The target is a TfoX N-terminal domain-containing protein, and the sequence used here may cover just one domain of it.

Target sequence: MPAPLPDYVTHSVELLSPLGAVRILRMFGGFGLYVDDVFMALVANEQLYLKADDTTRGRFEAAGCRPFVYEGGSKTVTMSYWTAPDDALESPALMLPWARLAFEAGLRARAAKTRTKRPPTRGKSSS

The binder is a nanobody that starts from this sequence: QVQLVESGGGLVQPGRSLRLSCAASGYEIDAFSTAWYRQAPGKQRELVASITDGGSTNYADSVKGRFTISRDNGKNTVYLQMNSLKPEDTAVYYCNVRLVNYWGQGTQVTVSS

Backbone model:
């Protein structure tokens, strides 16, 4: 039988559950989290990280959240995933505004992929 | 289930090129940051190049200007184009999904006369 999920993963799922159906992707060393099939969060090193992008990054920064960083050659490289504020970890209601930002970032990323696979015909151009 | 399969390694002469592929299944390749690592005999595994979920790239100093990481979301694959290969590039090359630390099985690259 597969190992039970750690408490910090089940807690993360509970925090995101008001957004929709949470699906867990088990990874070696961590977990990916989809809400309504939108990839928008992950758990690594017992820490929940939420997807962000250029539109939302400033909100995470202003709240004192930290991005996941790793060493990449001569400099650190920042992923598009950020911790939630500590108070948001206390309940789904406090998490919800942050989870929505992550979900919206996931939707924008999916929309960008759909455009590159299936380029839309645009009705106007700016020039 | 989640799998990463590296391919494209081989034996090549110095100065030549190879293109490595890291094909993912079970998830979308751009959901995570993907990196190429390498491990030469008797050495520690080292980061070579990475591409973030958003498409930003980074390179180890030893390969800057020679190697290019890229991603094709339609093929669910990350590539490493390795130009101007040197004997010191000889290693097993692994792709890795960064934050969750998931690894492929590796592909051997040997650069020798």
């Amino acid at each position: 039988m597969p190992a039970p999920l750690p408490d910090y993963v089940t807690h993360s799922v509970e925090l995101l559950s008001p957004l929709g159906a949470v699906r867990i992707l088990r990874m070696f060393g961590g977990f990916g989290l989809y809400v309504d099939d939108v990839f928008m969060a992950l758990v690594a090193n017992e820490q929940l990280y939420l997807k962000a992008d250029d539109t939302t990054r400033g909100r995470f920064e202003a709240a004192g959240c930290r991005p996941f960083v790793y060493e990449g050659g001569s400099k650190t490289v920042t992923m598009s995933y950020w911790t939630a504020p500590d108070d948001a970890l206390e309940s789904p209601a406090l998490m919800l505004p942050w989870a929505r930002l992550a979900f919206e970032a996931g939707l924008r990323a999916r929309a960008a992929k759909t455009r590159t696979k299936r380029p839309p015909t645009r009705g106007k151009s700016s020039s | 289930q989640v799998q990463l399969v590296e391919s494209g390694g081989g034996l090549v002469q110095p100065g030549r090129s190879l293109r490595l592929s890291c094909a993912a299944s079970g998830y979308e390749i751009d959901a995570f940051s993907t990196a190429w690592y390498r491990q030469a005999p008797g050495k520690q595994r080292e980061l070579v190049a990475s591409i973030t979920d958003g498409g930003s790239t980074n390179y180890a100093d030893s390969v800057k200007g020679r190697f290019t990481i890229s991603r094709d979301n339609g093929k669910n694959t990350v590539y490493l184009q390795m130009n101007s290969l040197k004997p010191e590039d000889t290693a097993v090359y692994y792709c890795n999904v960064r934050l969750v630390n998931y690894w492929g099985q590796g592909t051997q690259v040997t650069v020798s006369s």

Residues are numbered sequentially along each chain, not by an antibody scheme. The site on the target combines strand residues, including Y34, F39, L42, A44 and K51, with loops carrying M27 to G30, F68, Y70, S80 and Y81. A helix contributes K113. Much of this surface is aromatic or otherwise hydrophobic.

All structures and binding outcomes described here are computed, and none is measured. Each mutant carries replacements in the binder and is compared with the parent, the best design at that point.

## Mutant 1: Y27F, D53G and L99V

Here Y27F, D53G and L99V together lower predicted binding sharply. In the parent, CDR1 residue Y27 only grazes the target. D53 in CDR2 forms a salt bridge with target K51 and a hydrogen bond to the target's S80 backbone, while L99 in CDR3 nestles among target L42, A44, Y49, F68 and M79. The mutant cannot be placed reliably. Shortening two well-connected side chains is a plausible cause, but their effects cannot be separated.

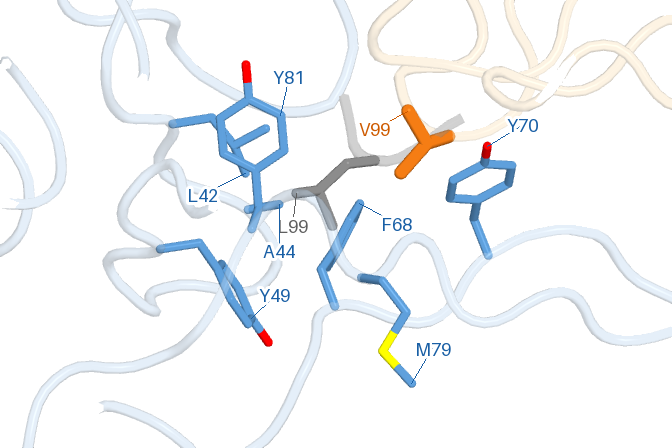
L99V, with the old side chain in gray, the new one in orange and target residues, including L42, F68 and M79, in blue. Dashes in these pictures mark polar contacts in a single prediction; some don't hold up in repeat predictions, and the text doesn't count them.

## Mutant 2: R98A

With R98A, predicted binding holds. Both arginine and alanine at this CDR3 position touch target Y70, which suggests that the positive charge is dispensable. The binder shifts, parting its L47 from target G72 and its L99 from target A44, at little apparent cost. The parent is kept.

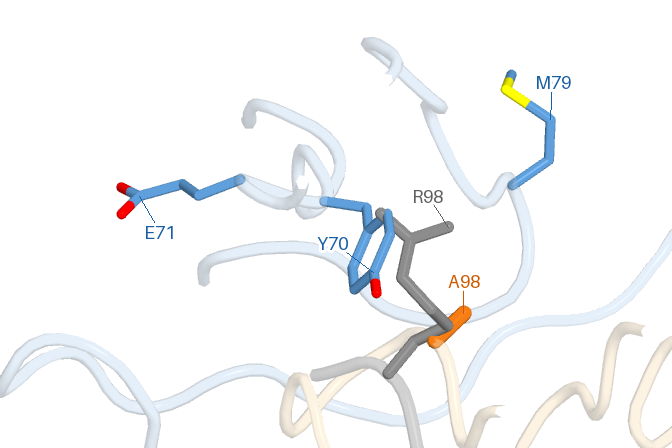
R98A beside target Y70, E71 and M79.

## Mutant 3: Y59N

Y59N has essentially no effect on predicted binding. Neither side chain at this CDR2 position keeps steady contact with the target, so removing the ring presumably takes nothing from the interface. Y59 stays.

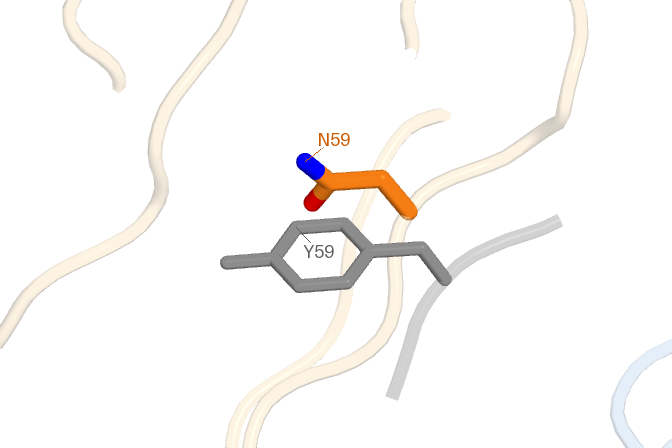
Y59N, with no target residue near enough to draw.

## Mutant 4: D53P, L99W and Y102D

In the mutant carrying D53P, L99W and Y102D, modelled recognition of the target is far poorer. No dependable complex emerges, and each replacement is suspect. Proline cannot pair with target K51, tryptophan may crowd the hydrophobic patch that leucine occupies, and aspartate puts a charge where a CDR3 ring lay against target F28. None is kept.

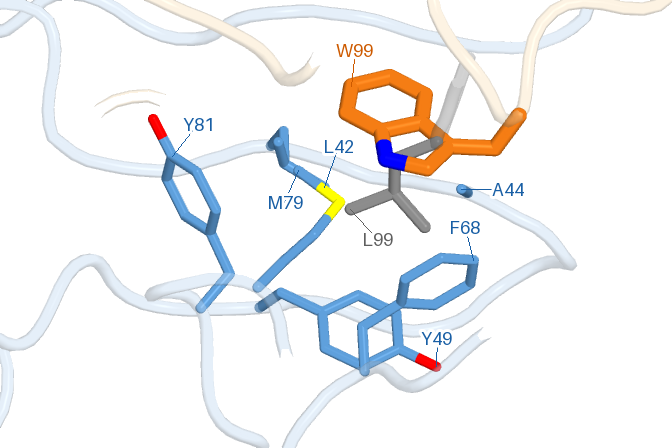
L99W overlaid on the parent's pose, among target L42, A44, Y49, F68, M79 and Y81.

## Mutant 5: A31R

The computed result for A31R is weaker binding to the target. The parent's A31, in CDR1, rests against target F39 and makes a backbone hydrogen bond to target Y81. With arginine the binding geometry becomes uncertain. A long, charged side chain may be ill-suited to these aromatic neighbours, and it is dropped.

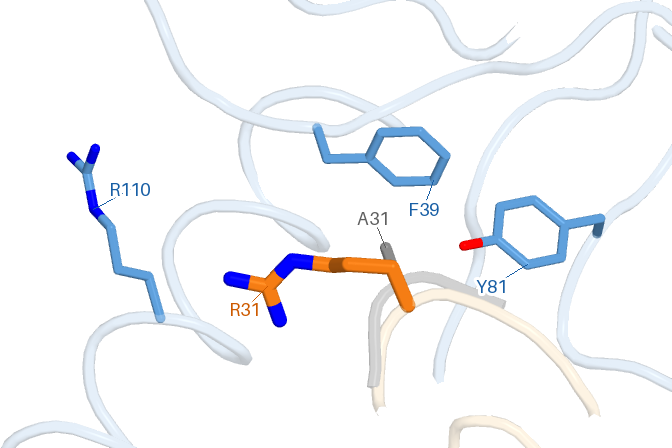
A31R near target F39, Y81 and R110.

## Mutant 6: A31Y

Here A31Y raises predicted binding. Tyrosine preserves alanine's contacts with target F39 and Y81, and also reaches target Y34, which it both packs against and hydrogen-bonds. The position evidently has room, so arginine's difficulty is probably a matter of charge or shape. The gain comes even though binder D53 loses its salt bridge with target K51. This mutant becomes the parent.

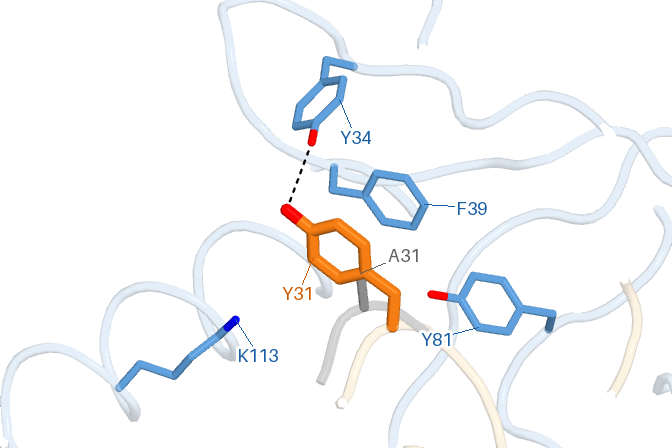
A31Y among target Y34, F39, Y81 and K113.

## Mutant 7: D30H, Y31S and N58D

With D30H, Y31S and N58D, predicted binding worsens. In CDR1, H30 still touches target K113 but lacks aspartate's salt bridge, and S31 no longer reaches target Y34. In CDR2, D58 keeps contact with target K75 but gives up asparagine's packing against target G72 and V77 and its hydrogen bond to the G72 backbone. Any of these losses could contribute, and the parent stands.

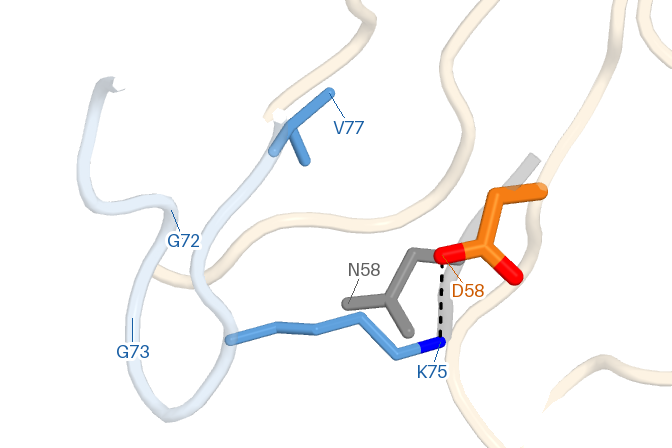
N58D beside target G72, G73, K75 and V77.

## Mutant 8: Y102H

Y102H leaves predicted binding much as it is. Histidine lies against target F28 as tyrosine does, so a smaller ring seems sufficient. The salt bridge between binder D53 and target K51 reappears without a net benefit. The parent keeps Y102.

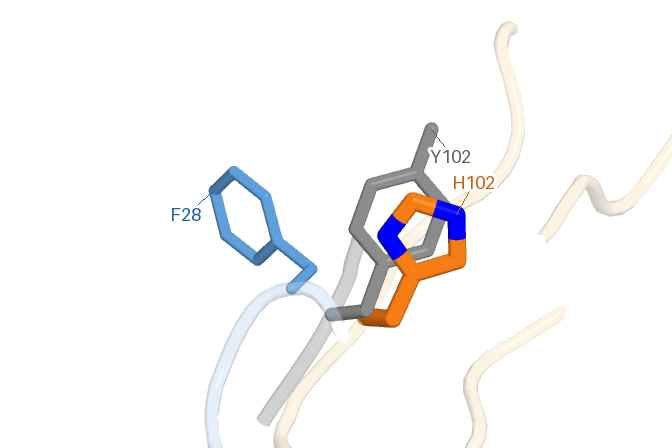
Y102H next to target F28.

## Mutant 9: R98L

In the R98L mutant, modelled recognition of the target is intact. Leucine, like arginine and alanine, touches target Y70, suggesting an undemanding contact. Elsewhere, binder D53 regains its salt bridge with target K51 but stops packing against target S80, and binder S33 loses its hydrogen bond to target Y70. The replacement is not adopted.

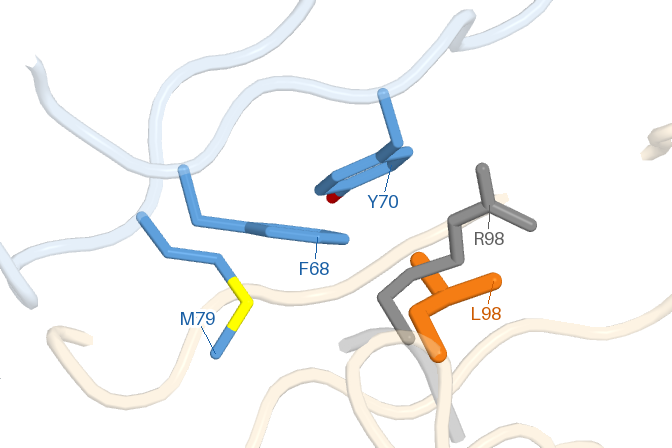
R98L near target F68, Y70 and M79.

## Mutant 10: D53Q

For D53Q, the computation gives far weaker binding, with no trustworthy placement of the binder. The parent's aspartate hydrogen-bonds to both the backbone and the side chain of target S80. Glutamine is longer and uncharged, and probably cannot reproduce this close polar fit near target K51. As a lone replacement, it shows that position 53 is sensitive in its own right. D53 stays.

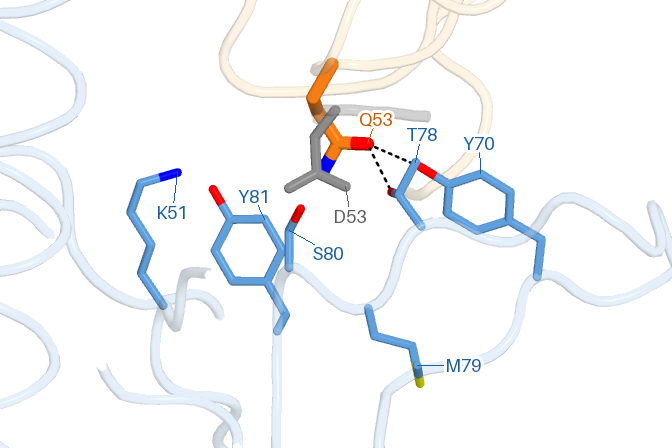
D53Q with nearby target residues, including K51, S80 and Y81.

## Mutant 11: S50A

Here S50A keeps predicted binding steady. Serine at this CDR2 position hydrogen-bonds to target Y70, whereas alanine only brushes it. An interface hydrogen bond often just replaces one made with water, which may be why this one seems to add so little. The parent is unchanged.

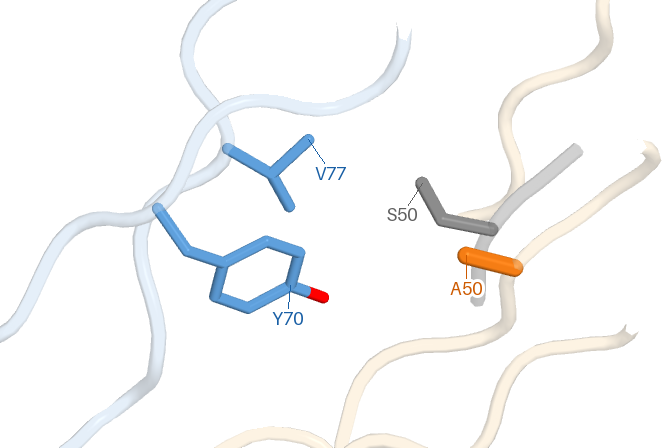
S50A beside target Y70 and V77.

## Mutant 12: F32M

With F32M, predicted binding improves. Methionine at this CDR1 position keeps the ring's contacts with target M27, L42 and M79 but loses target F39. Binder L4 now meets target F28, while binder S33 loses its hydrogen bond to target Y70. A flexible hydrophobic side chain may let the surfaces settle together, though the contacts do not clearly explain the gain. The new parent carries Y31 and M32.

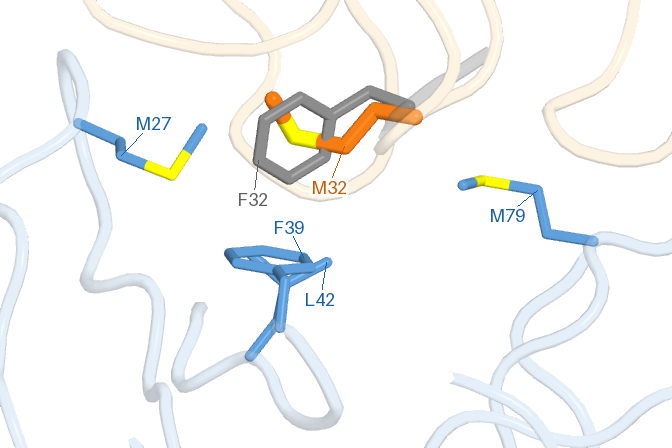
F32M among target M27, F39, L42 and M79.

## Mutant 13: S33F, S50R and G54N

S33F, S50R and G54N greatly weaken predicted binding. In the parent, S33 sits against target Y70 and M79, S50 skims target Y70 and V77, and G54 just reaches target S80. All three replacements add bulk close to the target, so crowding is plausible, but there is no reliable mutant complex in which to check. All are discarded.

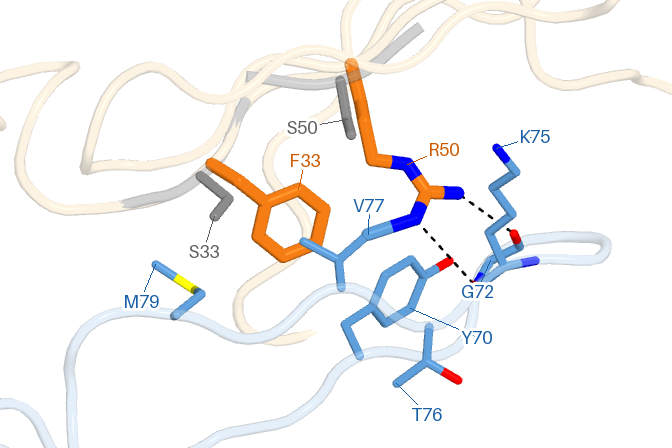
S33F and S50R near target residues including Y70, V77 and M79.

## Mutant 14: V100W

In the V100W mutant, modelled recognition of the target is poorer. This parent's valine, in CDR3, touches target F28, whereas tryptophan touches target M27. Binder L4 and Y27 also lose target F28, and binder V2 loses target L25. The large ring may disturb this edge of the interface, at a cost that new contacts from binder S33 and D53 do not repay. The parent keeps valine.

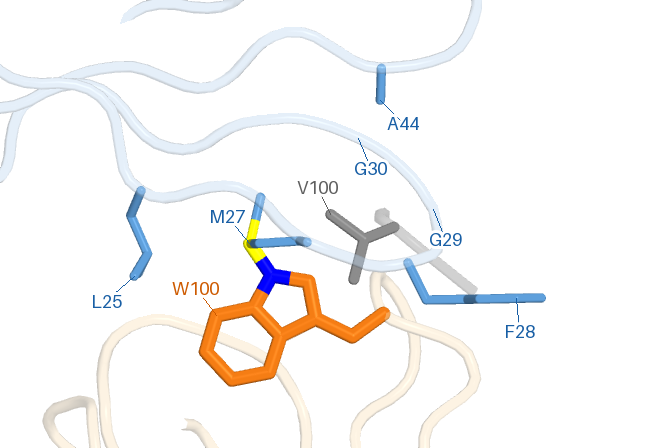
V100W beside target L25, M27 to G30 and A44.

## Mutant 15: G54Y, L99T and V100Q

The computed result for G54Y, L99T and V100Q is far weaker binding, and the bound arrangement is unresolved. Both CDR3 replacements introduce polar groups where the parent makes hydrophobic contacts, L99 with the patch around target L42 and F68, and V100 with target F28. G54Y adds a ring near target S80. Burying unpaired polar groups is generally costly, but no single replacement can be blamed here. None is carried forward.

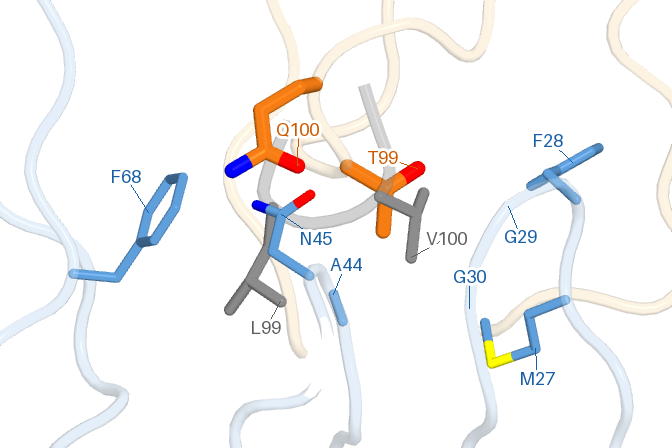
L99T and V100Q overlaid on the parent's pose, near target M27 to G30, A44, N45 and F68.

## Mutant 16: N101Q

Here N101Q lowers predicted binding. Neither amide at this CDR3 position has a lasting contact with the target, so the contacts offer no explanation. An effect on the shape of the binder's loop is possible. N101 stays.

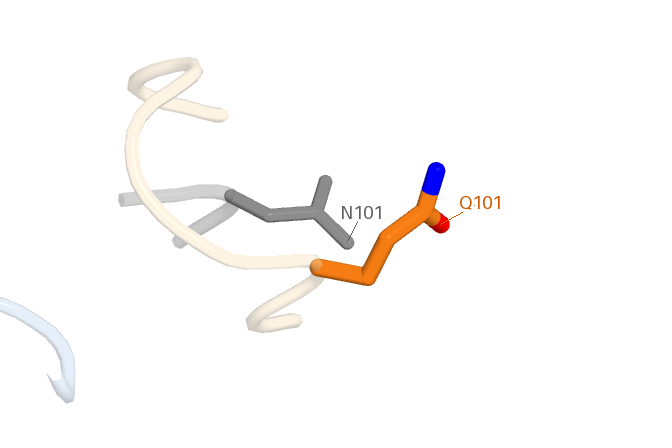
N101Q, with no target residue within drawing distance.

## Mutant 17: R98A

With R98A, now made in the parent carrying Y31 and M32, predicted binding holds. Alanine again touches target Y70. Binder Y37, S50 and D53 gain contacts with target G72, V77 and K51, respectively, while binder S33 loses target Y70 and binder L99 loses target Y49 and M79. These exchanges appear to balance, and arginine is retained.

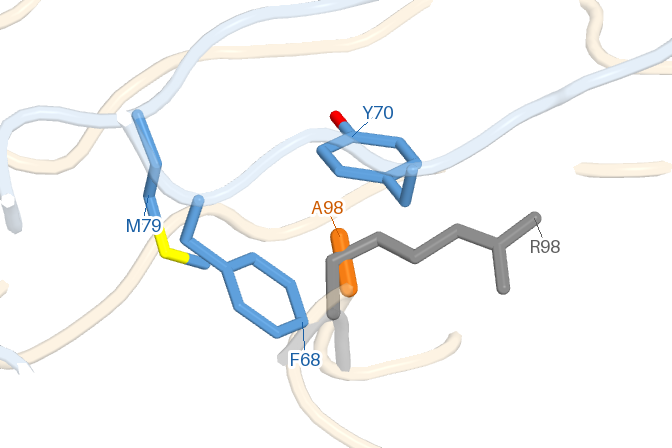
R98A near target F68, Y70 and M79.

## Mutant 18: D53Y

D53Y severely weakens predicted binding and leaves the binder without a convincing position on the target. A bulky ring is unlikely to preserve aspartate's hydrogen bonds to target S80. Like glutamine, tyrosine both adds size and removes charge, so we cannot tell which matters more. The parent stands.

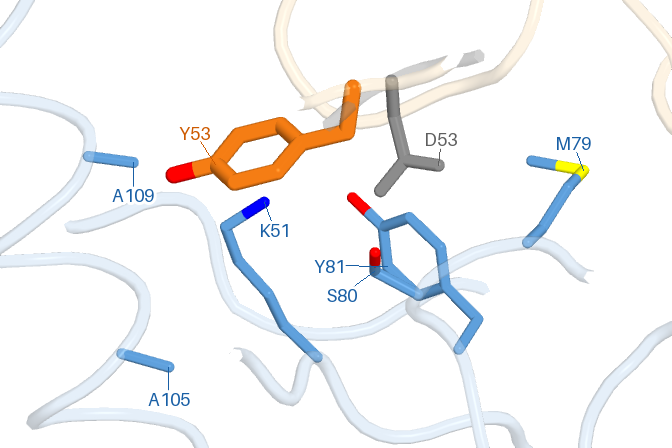
D53Y overlaid on the parent's pose, with target residues including K51, S80 and Y81.

## Mutant 19: M32F, V100W and Y102H

In the mutant carrying M32F, V100W and Y102H, modelled recognition of the target is better. The binder shifts, and W100 spreads across target M27, F28, G29, G30, L42 and A44, where valine met only F28. The restored F32 keeps target M27 and L42 and trades M79 for F39 and Y81, while H102 maintains contact with target F28. Binder L4 and S33 give up their packing contacts.

V100W alone is unfavourable in mutant 14, so its effect appears to depend on its neighbours. F32, H102 or both may permit an orientation in which the broad ring can lie along the target's glycine-containing loop. The credit belongs to the combination, which is kept.

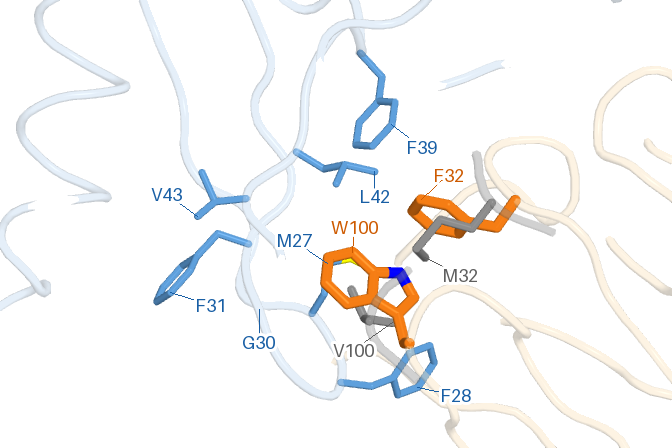
V100W and M32F among target M27, F28, G30, F31, F39, L42 and V43.

## The resulting design

Mutant 19 is the best design overall, with a confidently modelled interface and far better predicted binding than the start. Because position 32 returns to phenylalanine, the net replacements are A31Y, V100W and Y102H.

Final sequence: QVQLVESGGGLVQPGRSLRLSCAASGYEIDYFSTAWYRQAPGKQRELVASITDGGSTNYADSVKGRFTISRDNGKNTVYLQMNSLKPEDTAVYYCNVRLWNHWGQGTQVTVSS

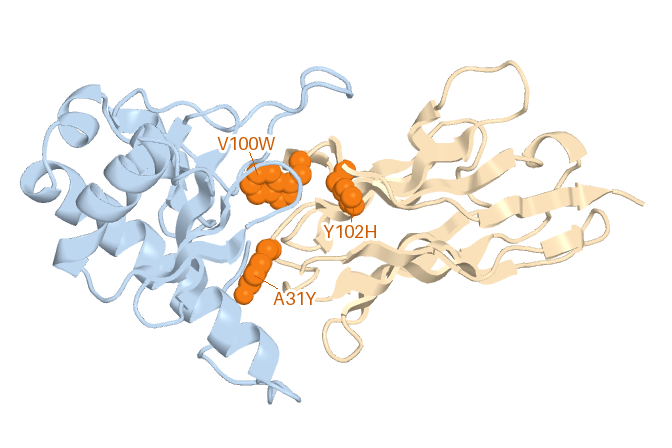
The whole final complex, with the target in pale blue, the binder in pale orange and side chains that differ from the start as orange spheres.

## What this target wants

The predictions favor a hydrophobic, largely aromatic centre built from CDR1 and CDR3. Tyrosine at binder position 31 engages target Y34, F39 and Y81. Position 32 suits a hydrophobic side chain against target M27 and L42: methionine alongside V100 and Y102, or phenylalanine alongside W100 and H102. In the latter setting, W100 covers the target loop from M27 to G30. Leucine at 99 meets target L42 and F68, and either tyrosine or histidine at 102 serves against target F28.

Around this centre, the predictions favor aspartate at 53, whose hydrogen bonding to target S80 persists while its salt bridge to target K51 comes and goes. Binder E28 and D30 pair with target K113, although neither is tested alone. Binder positions 50, 59 and 98 tolerate the single replacements tried.

The changes to avoid are larger, neutral side chains at 53, arginine at 31, glutamine at 101, and W100 in the M32 and Y102 background. Replacing L99 or enlarging the small residues at 33, 50 and 54 also looks risky for predicted binding, though that evidence comes only from combined replacements.